# A nanobody against profilin

The target is profilin from Endopterygota.

Target sequence: MKQFLGLKVTKEELAKIVQGFDNQDILTSGGVTLAGSRYIYLSGTDRVIRAKLGKFGVHCMKTQQAVVVSLYEDPIQPQQAASVVEKLGDYLITCGY

Starting nanobody, numbered sequentially along the chain: EVQLVESGGGLVQPGGSLRLSCAASGRTSGIAIMGWFRQAPGKGRELVASINMRTGSTYYPDSVEGRFTISRDNAKRMVYLQMNSLRAEDTAVYYCAALSRIIPGVFINYWGQGTQVTVSS

In silico complex, binder last:
């Protein structure tokens, strides 16, 4: 299944992720939907949301000015995905985002 | 959505040079940052270069500073990684990455499928 090719993420899907940092029931009950695919909520904090669908994972991180949504697949591990997303978030801040 | 396709990988001798290319297509107007990560066998993905697509400002970690240069063309749909003075430890799959803003305050990270760089005698 090639979830990343040509599929369209919607503004409504992203808005629910943003809301889920403050109200996780949205995501625990409805999952994390991206480009029409529903990922099973795994865990979250006030700054991190993690979900999976088979070999595909979603790692979302909230910075002070932004939310970064990263999609990954095996063999990348959750800790590796977290490290990558953190570096991208840090770089966004230095770029004024 | 954004599709990223890398090219330019291959086998090169230590001390040699290689130039990687990344073509972005699809909904590219929102792309704010592009960059390159690499992943050696058994290791995590590490950032090796990034560029602010609005200003042209770049970042490099110490491990590649002075040897790697990221650049973009005038069409702003291509980024390049010039790799000079290559070492065995630069051997990895190199991935193009993009951060695209879809709505205010929310970015999606897109990845290419990677291109292999092997530095060996």

All structures and binding outcomes here are computational predictions, not experimental measurements.

## The middle of CDR3

If the binder takes on Pro104→Leu, its engagement with the target will likely be impaired, so the starting design remains the reference, the best design so far. Neither residue makes a lasting contact, and the only loss is distant, between binder Glu1 and target Val9. Proline restricts the backbone, so it may help shape CDR3 without touching profilin.

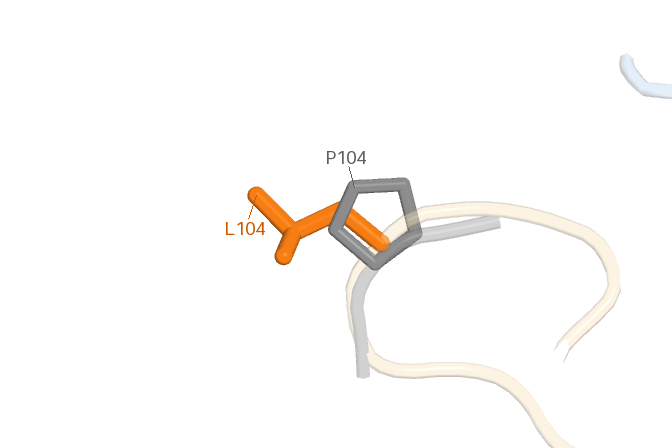
Pro104→Leu, with the old side chain in gray and the new in orange; target residues, blue in the close-ups, are too distant to appear here. Each close-up shows one of several predicted models, with close polar atoms joined by dashes; the text follows the consensus of the predictions, so the two can differ.

Bearing Ile103→Pro + Ile108→Leu, the binder is predicted to bind less strongly, and the reference stands. Ile103 rests against target Lys11 and Leu14, whereas proline only grazes Lys11. At position 108, leucine keeps target Val9 but trades Leu14 for Val69. Both edits withdraw nonpolar surface from Leu14, a plausible cost, though this candidate cannot divide the blame.

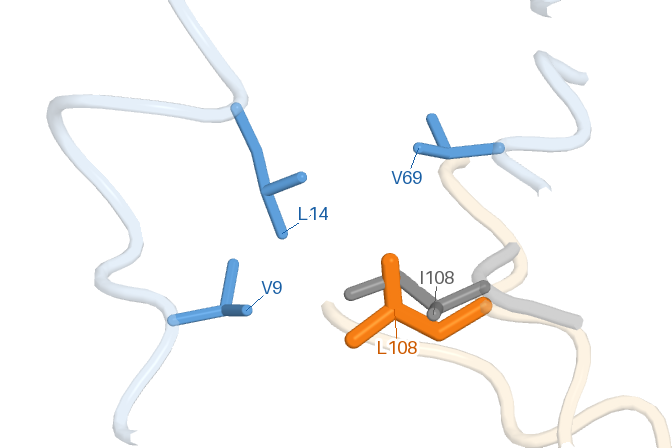
Ile108→Leu with target Val9, Leu14 and Val69.

## The target's last helix and the paired strand

Against the target, the Ile33→Pro + Ile51→Leu variant is predicted to perform worse than the reference. In CDR1, Ile33 covers Tyr91, Leu92 and Cys95 of the target helix, and proline no longer reaches Cys95. In CDR2, Leu51 gains a backbone hydrogen bond to target Tyr91, which isoleucine only brushes, and binder Arg54 gains a hydrogen bond to target Tyr97. These polar gains may not repay the thinner hydrophobic cover.

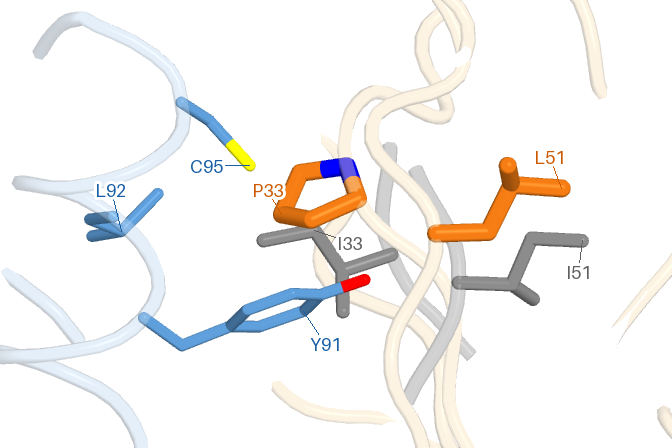
Ile33→Pro + Ile51→Leu with target Tyr91, Leu92 and Cys95.

The binder bearing Arg101→Asn + Phe107→Leu is expected to engage the target less tightly than the reference does. Asparagine gives up a marginal contact with target Tyr97. Phe107 pairs its backbone with target Val67 and Val69 while its ring lies against Ala66, Leu92 and Tyr97. Leucine preserves the pairing and most of the packing, exchanging Ala66 for Val68. A flat ring may fill this site better, although the edit at 101 could also contribute.

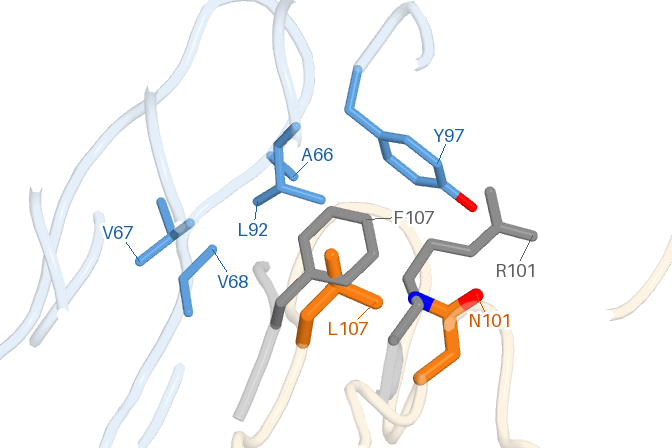
Arg101→Asn + Phe107→Leu with target Ala66, Val67, Val68, Leu92 and Tyr97.

If the binder takes on Asn109→Ser, its engagement will likely be weakened. Serine retains this CDR3 position's backbone bond to target Val69 and its hydrogen bond to Ser70, but loses contact with Leu88. Binder Phe37 also parts from target Val84. Keeping the hydrogen bonds appears insufficient, perhaps because serine fills less space.

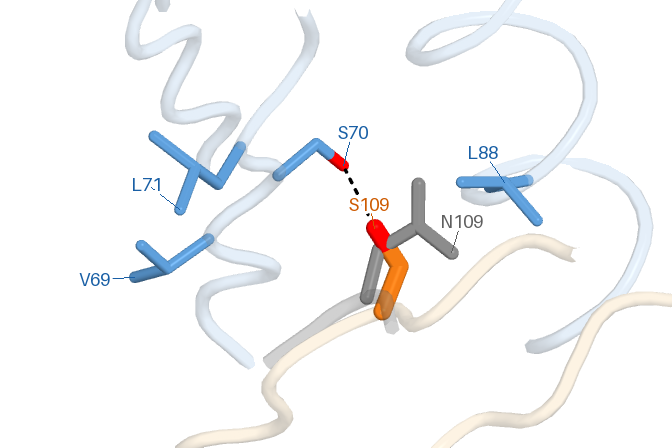
Asn109→Ser with target Val69, Ser70, Leu71 and Leu88.

Bearing Thr58→Trp + Ile108→Leu, the binder is predicted to bind more strongly, and this candidate becomes the reference. Leu108 again shifts from target Leu14 to Val69, and the binder's framework residue Trp111 gains target Met1. In CDR2, tryptophan only skims target Tyr91, as threonine does, so contacts reveal little about its role. Neither edit can claim the gain alone, but Leu108 is evidently tolerated, which casts suspicion on Pro103 in the earlier pairing.

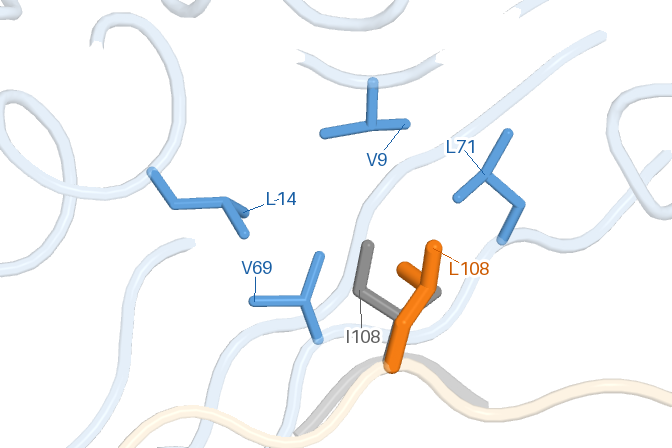
Ile108→Leu with target Val9, Leu14, Val69 and Leu71.

Against the target, the Ala32→Ser + Phe107→Met variant is predicted to perform far worse than the reference. Serine in CDR1 keeps alanine's contact with target Tyr97, though it is more polar. Methionine retains the backbone pairing and touches target Leu92 and Tyr97, but misses Ala66. As with leucine, a nonaromatic side chain at 107 accompanies a decline, suggesting that hydrophobicity alone cannot replace the ring.

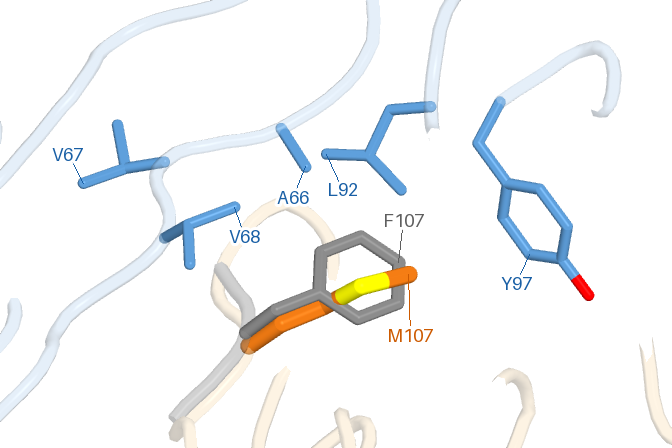
Phe107→Met with target Ala66, Val67, Val68, Leu92 and Tyr97.

The binder bearing Ala32→Pro + Ile33→Val is expected to engage the target much less tightly than the reference does. Pro32 still meets target Tyr97, but valine, one carbon smaller than isoleucine, keeps only Tyr91 and loses Leu92 and Cys95. Both replacements at 33 thus shrink its footprint on the helix. That is a reasonable explanation, though proline may also distort CDR1.

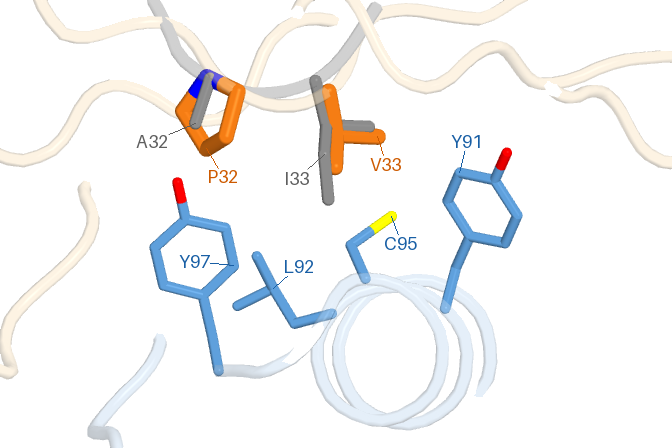
Ala32→Pro + Ile33→Val with target Tyr91, Leu92, Cys95 and Tyr97.

If the binder takes on Ser100→Ala + Asn109→Asp, its engagement will likely be enhanced, and both edits pass into the reference. Position 100 has no persistent contact either way. Aspartate keeps the hydrogen bond to target Ser70 and gives up Val69 and Leu88, but forms a salt bridge and a backbone hydrogen bond with Lys2. Binder Ile33 now reaches target Leu88, and Phe37 reaches Lys87. Aspartate offers asparagine's size plus a charge, which may explain why it fares differently from serine, but Ala100 could share the credit.

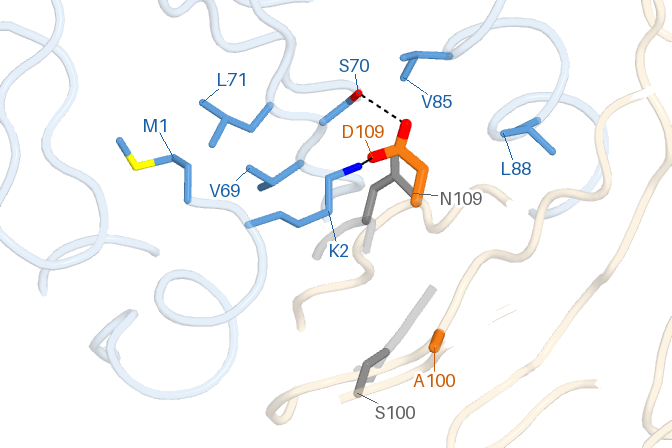
Ser100→Ala + Asn109→Asp with target residues including Lys2, Val69, Ser70 and Leu88.

## CDR2 at Tyr91 and the length of CDR3

Bearing Ser57→Ile, the binder is predicted to bind far less strongly. The backbone hydrogen bond from this CDR2 position to target Tyr91 survives, but binder Ile33 loses target Leu88 and Cys95. The bulkier side chain adds no contact of its own and may disturb how the neighbouring loops sit on the helix.

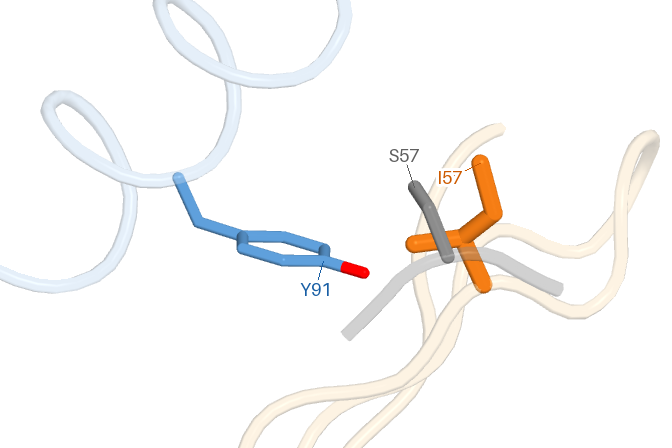
Ser57→Ile with target Tyr91.

Against the target, the Ser50→Lys + Phe107→Gln variant is predicted to perform far worse than the reference. The model cannot place it reliably, so its contacts are unknown. In the reference, Ser50 sits against target Tyr91, and Phe107 against Ala66, Val68, Leu92 and Tyr97. A long, charged lysine could crowd the first site, and a polar glutamine would poorly match the largely nonpolar second.

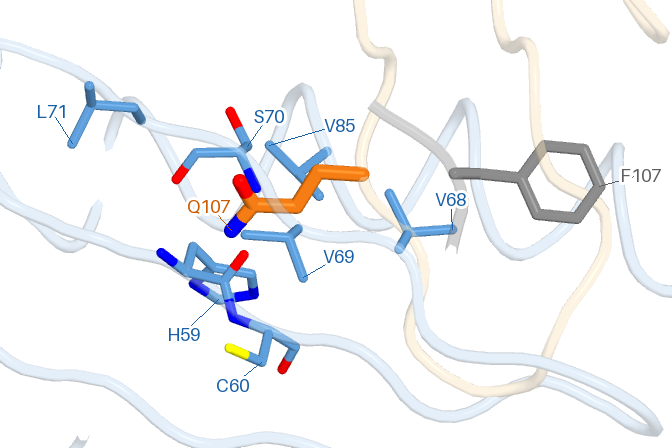
Phe107→Gln, with the variant laid onto the earlier design's pose, among target residues including Val68, Val69 and Ser70.

The binder bearing Ser57→Arg + Ile102→Val is expected to engage the target about as tightly as the reference does, and the reference is kept. Arginine preserves the backbone bond to target Tyr91. In CDR3, valine gives up isoleucine's contact with target Gly6 and only grazes Leu14, while binder Ile33 and Trp111 both lose target Leu88. A level result can mean either neutral edits or opposing ones.

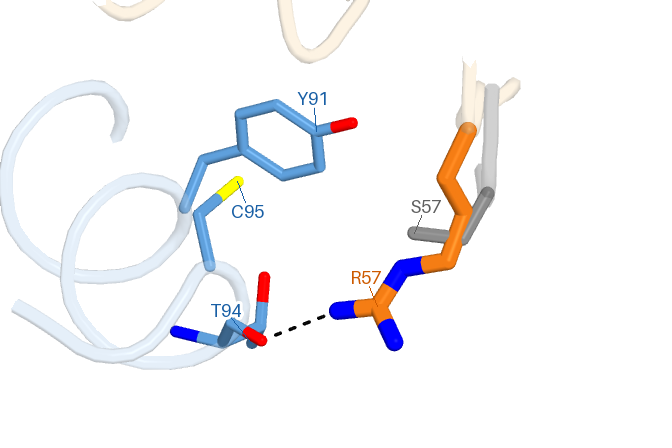
Ser57→Arg with target Tyr91, Thr94 and Cys95.

If the binder takes on Ile102→Val alone, its engagement will likely be enhanced, and this candidate becomes the reference. Valine again leaves target Gly6 and hardly reaches Leu14. The gains lie elsewhere: binder Glu1 and Gln3 meet target Leu5, and Leu108 meets Phe4. The smaller side chain may let the target's N-terminal segment settle against the binder. The Asp109 salt bridge to target Lys2 disappears, so it seems dispensable. By comparison, Arg57 appears to cancel valine's benefit in the preceding candidate.

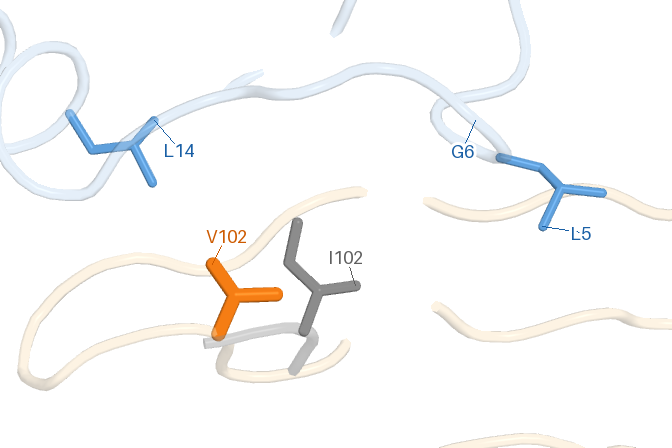
Ile102→Val with target Leu5, Gly6 and Leu14.

Bearing Val106→Leu + Asp109→Asn, the binder is predicted to bind much less strongly. Val106 touches target Leu14, and leucine extends this to Val9, Val67 and Val69. Asparagine keeps target Ser70 and restores the backbone bond to Val69. However, binder Gln3 loses target Leu5, Phe37 loses Lys87, and Tyr110 loses Phe4. The larger leucine may displace neighbouring parts of the interface, or the lost charge may matter. Either way, more local contact does not ensure a better prediction.

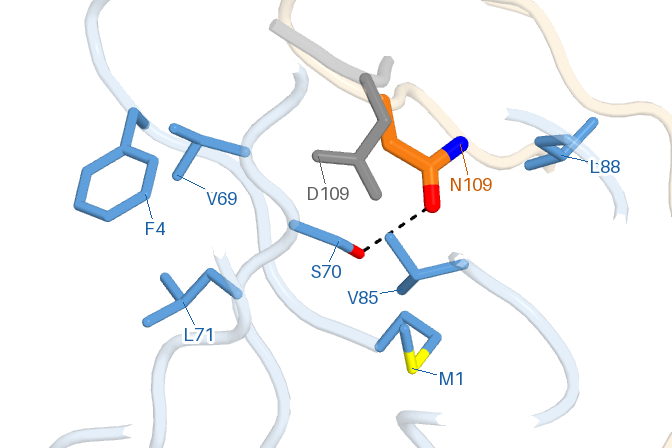
Asp109→Asn with target residues including Phe4, Val69, Ser70 and Leu88.

## The edges of the interface

Against the target, the Ile51→Phe + Tyr110→Phe variant is predicted to perform far worse than the reference. Position 51 remains in only glancing contact with target Tyr91. At the end of CDR3, Tyr110 lies against target Phe4, but phenylalanine does not hold that contact. Binder Ala32 and Ile33 also lose target Tyr97 and Leu88, respectively. Tyrosine's hydroxyl may help position the ring, or the bulk at 51 may shift the loops.

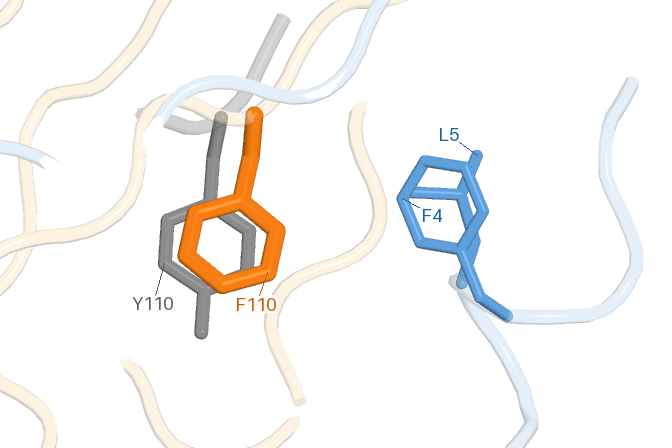
Tyr110→Phe with target Phe4 and Leu5.

The binder bearing Asn52→Leu + Arg54→Ile is expected to engage the target far less tightly than the reference does. Leu52 keeps target Cys95 but loses the backbone hydrogen bond to Tyr91. Arg54 brushes target Cys95 and Tyr97, and isoleucine brushes only Tyr97. Both edits make CDR2 more hydrophobic without adding packing, so the polar residues probably suit this edge better.

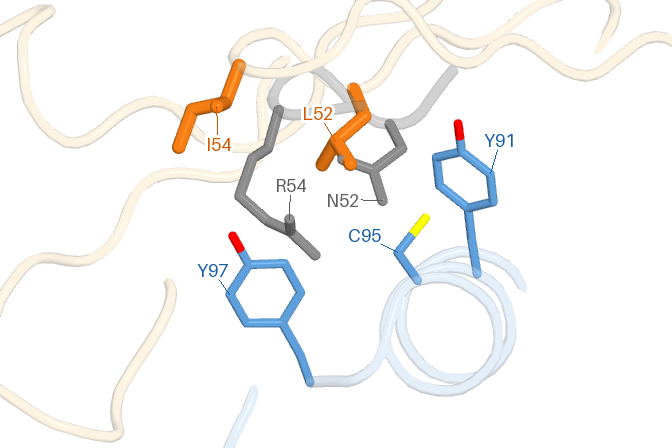
Asn52→Leu + Arg54→Ile with target Tyr91, Cys95 and Tyr97.

If the binder takes on Trp58→Gln, its engagement will likely be impaired. Both residues only skim target Tyr91, yet with glutamine, binder Ile33 loses target Leu88 and Leu92, and Tyr110 loses Phe4. Tryptophan may therefore act indirectly, by supporting the binder's shape or orientation. This fits the earlier gain with Trp58, although it does not isolate the comparison with threonine.

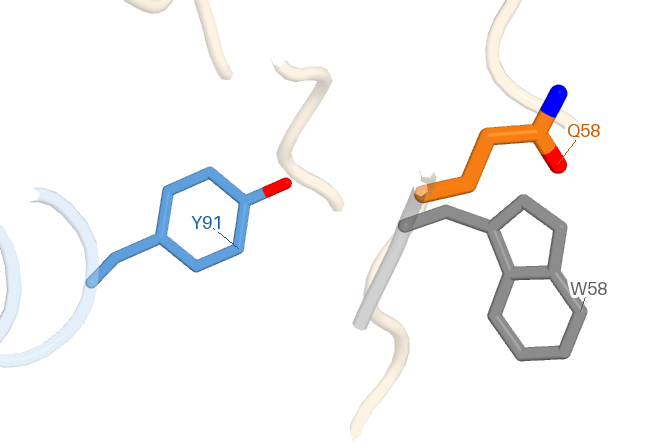
Trp58→Gln with target Tyr91.

## The resulting complex

The best design carries Thr58→Trp + Ser100→Ala + Ile102→Val + Ile108→Leu + Asn109→Asp. It is predicted to bind far better than the starting nanobody, and its interface is modelled with confidence.

Final sequence: EVQLVESGGGLVQPGGSLRLSCAASGRTSGIAIMGWFRQAPGKGRELVASINMRTGSWYYPDSVEGRFTISRDNAKRMVYLQMNSLRAEDTAVYYCAALARVIPGVFLDYWGQGTQVTVSS

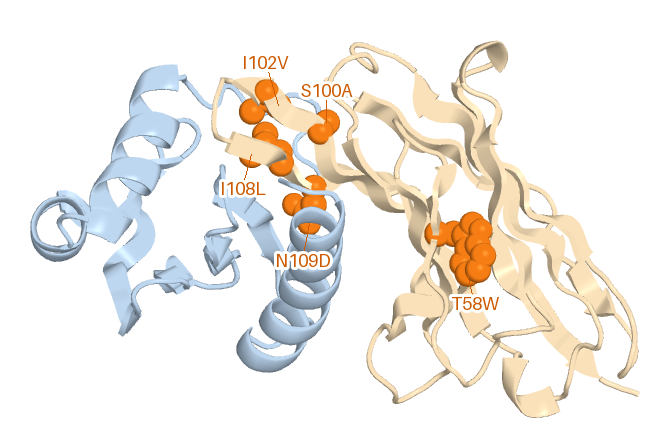
The whole final complex, with the target in pale blue, the binder in pale orange and side chains that differ from the start as orange spheres.

## What profilin asks of a binder

The predictions favor a CDR3 whose backbone pairs with target Val67 and Val69 through Gly105 and Phe107. An aromatic ring at 107 suits the site formed by target Ala66, Val68, Leu92 and Tyr97. Leucine, methionine and glutamine there all accompany weaker predicted binding, though always alongside another edit.

On the target helix, the predictions favor broad hydrophobic cover from binder Ile33, Phe37, Leu99 and Trp111, with isoleucine preferred to smaller residues at 33. Around target Tyr91, they favor small polar residues at binder positions 50, 52 and 57, with tryptophan rather than glutamine at 58.

Elsewhere in CDR3, they favor Val102 and Pro104, with Ile103 and Val106 against target Leu14. Leu108 and Tyr110 meet target Phe4, and Asp109 hydrogen-bonds to Ser70.

The predictions weigh against changes that remove the ring at 107, shorten 33, 103 or 109, enlarge 57, or make the edge of CDR2 more hydrophobic without a partner to pack against.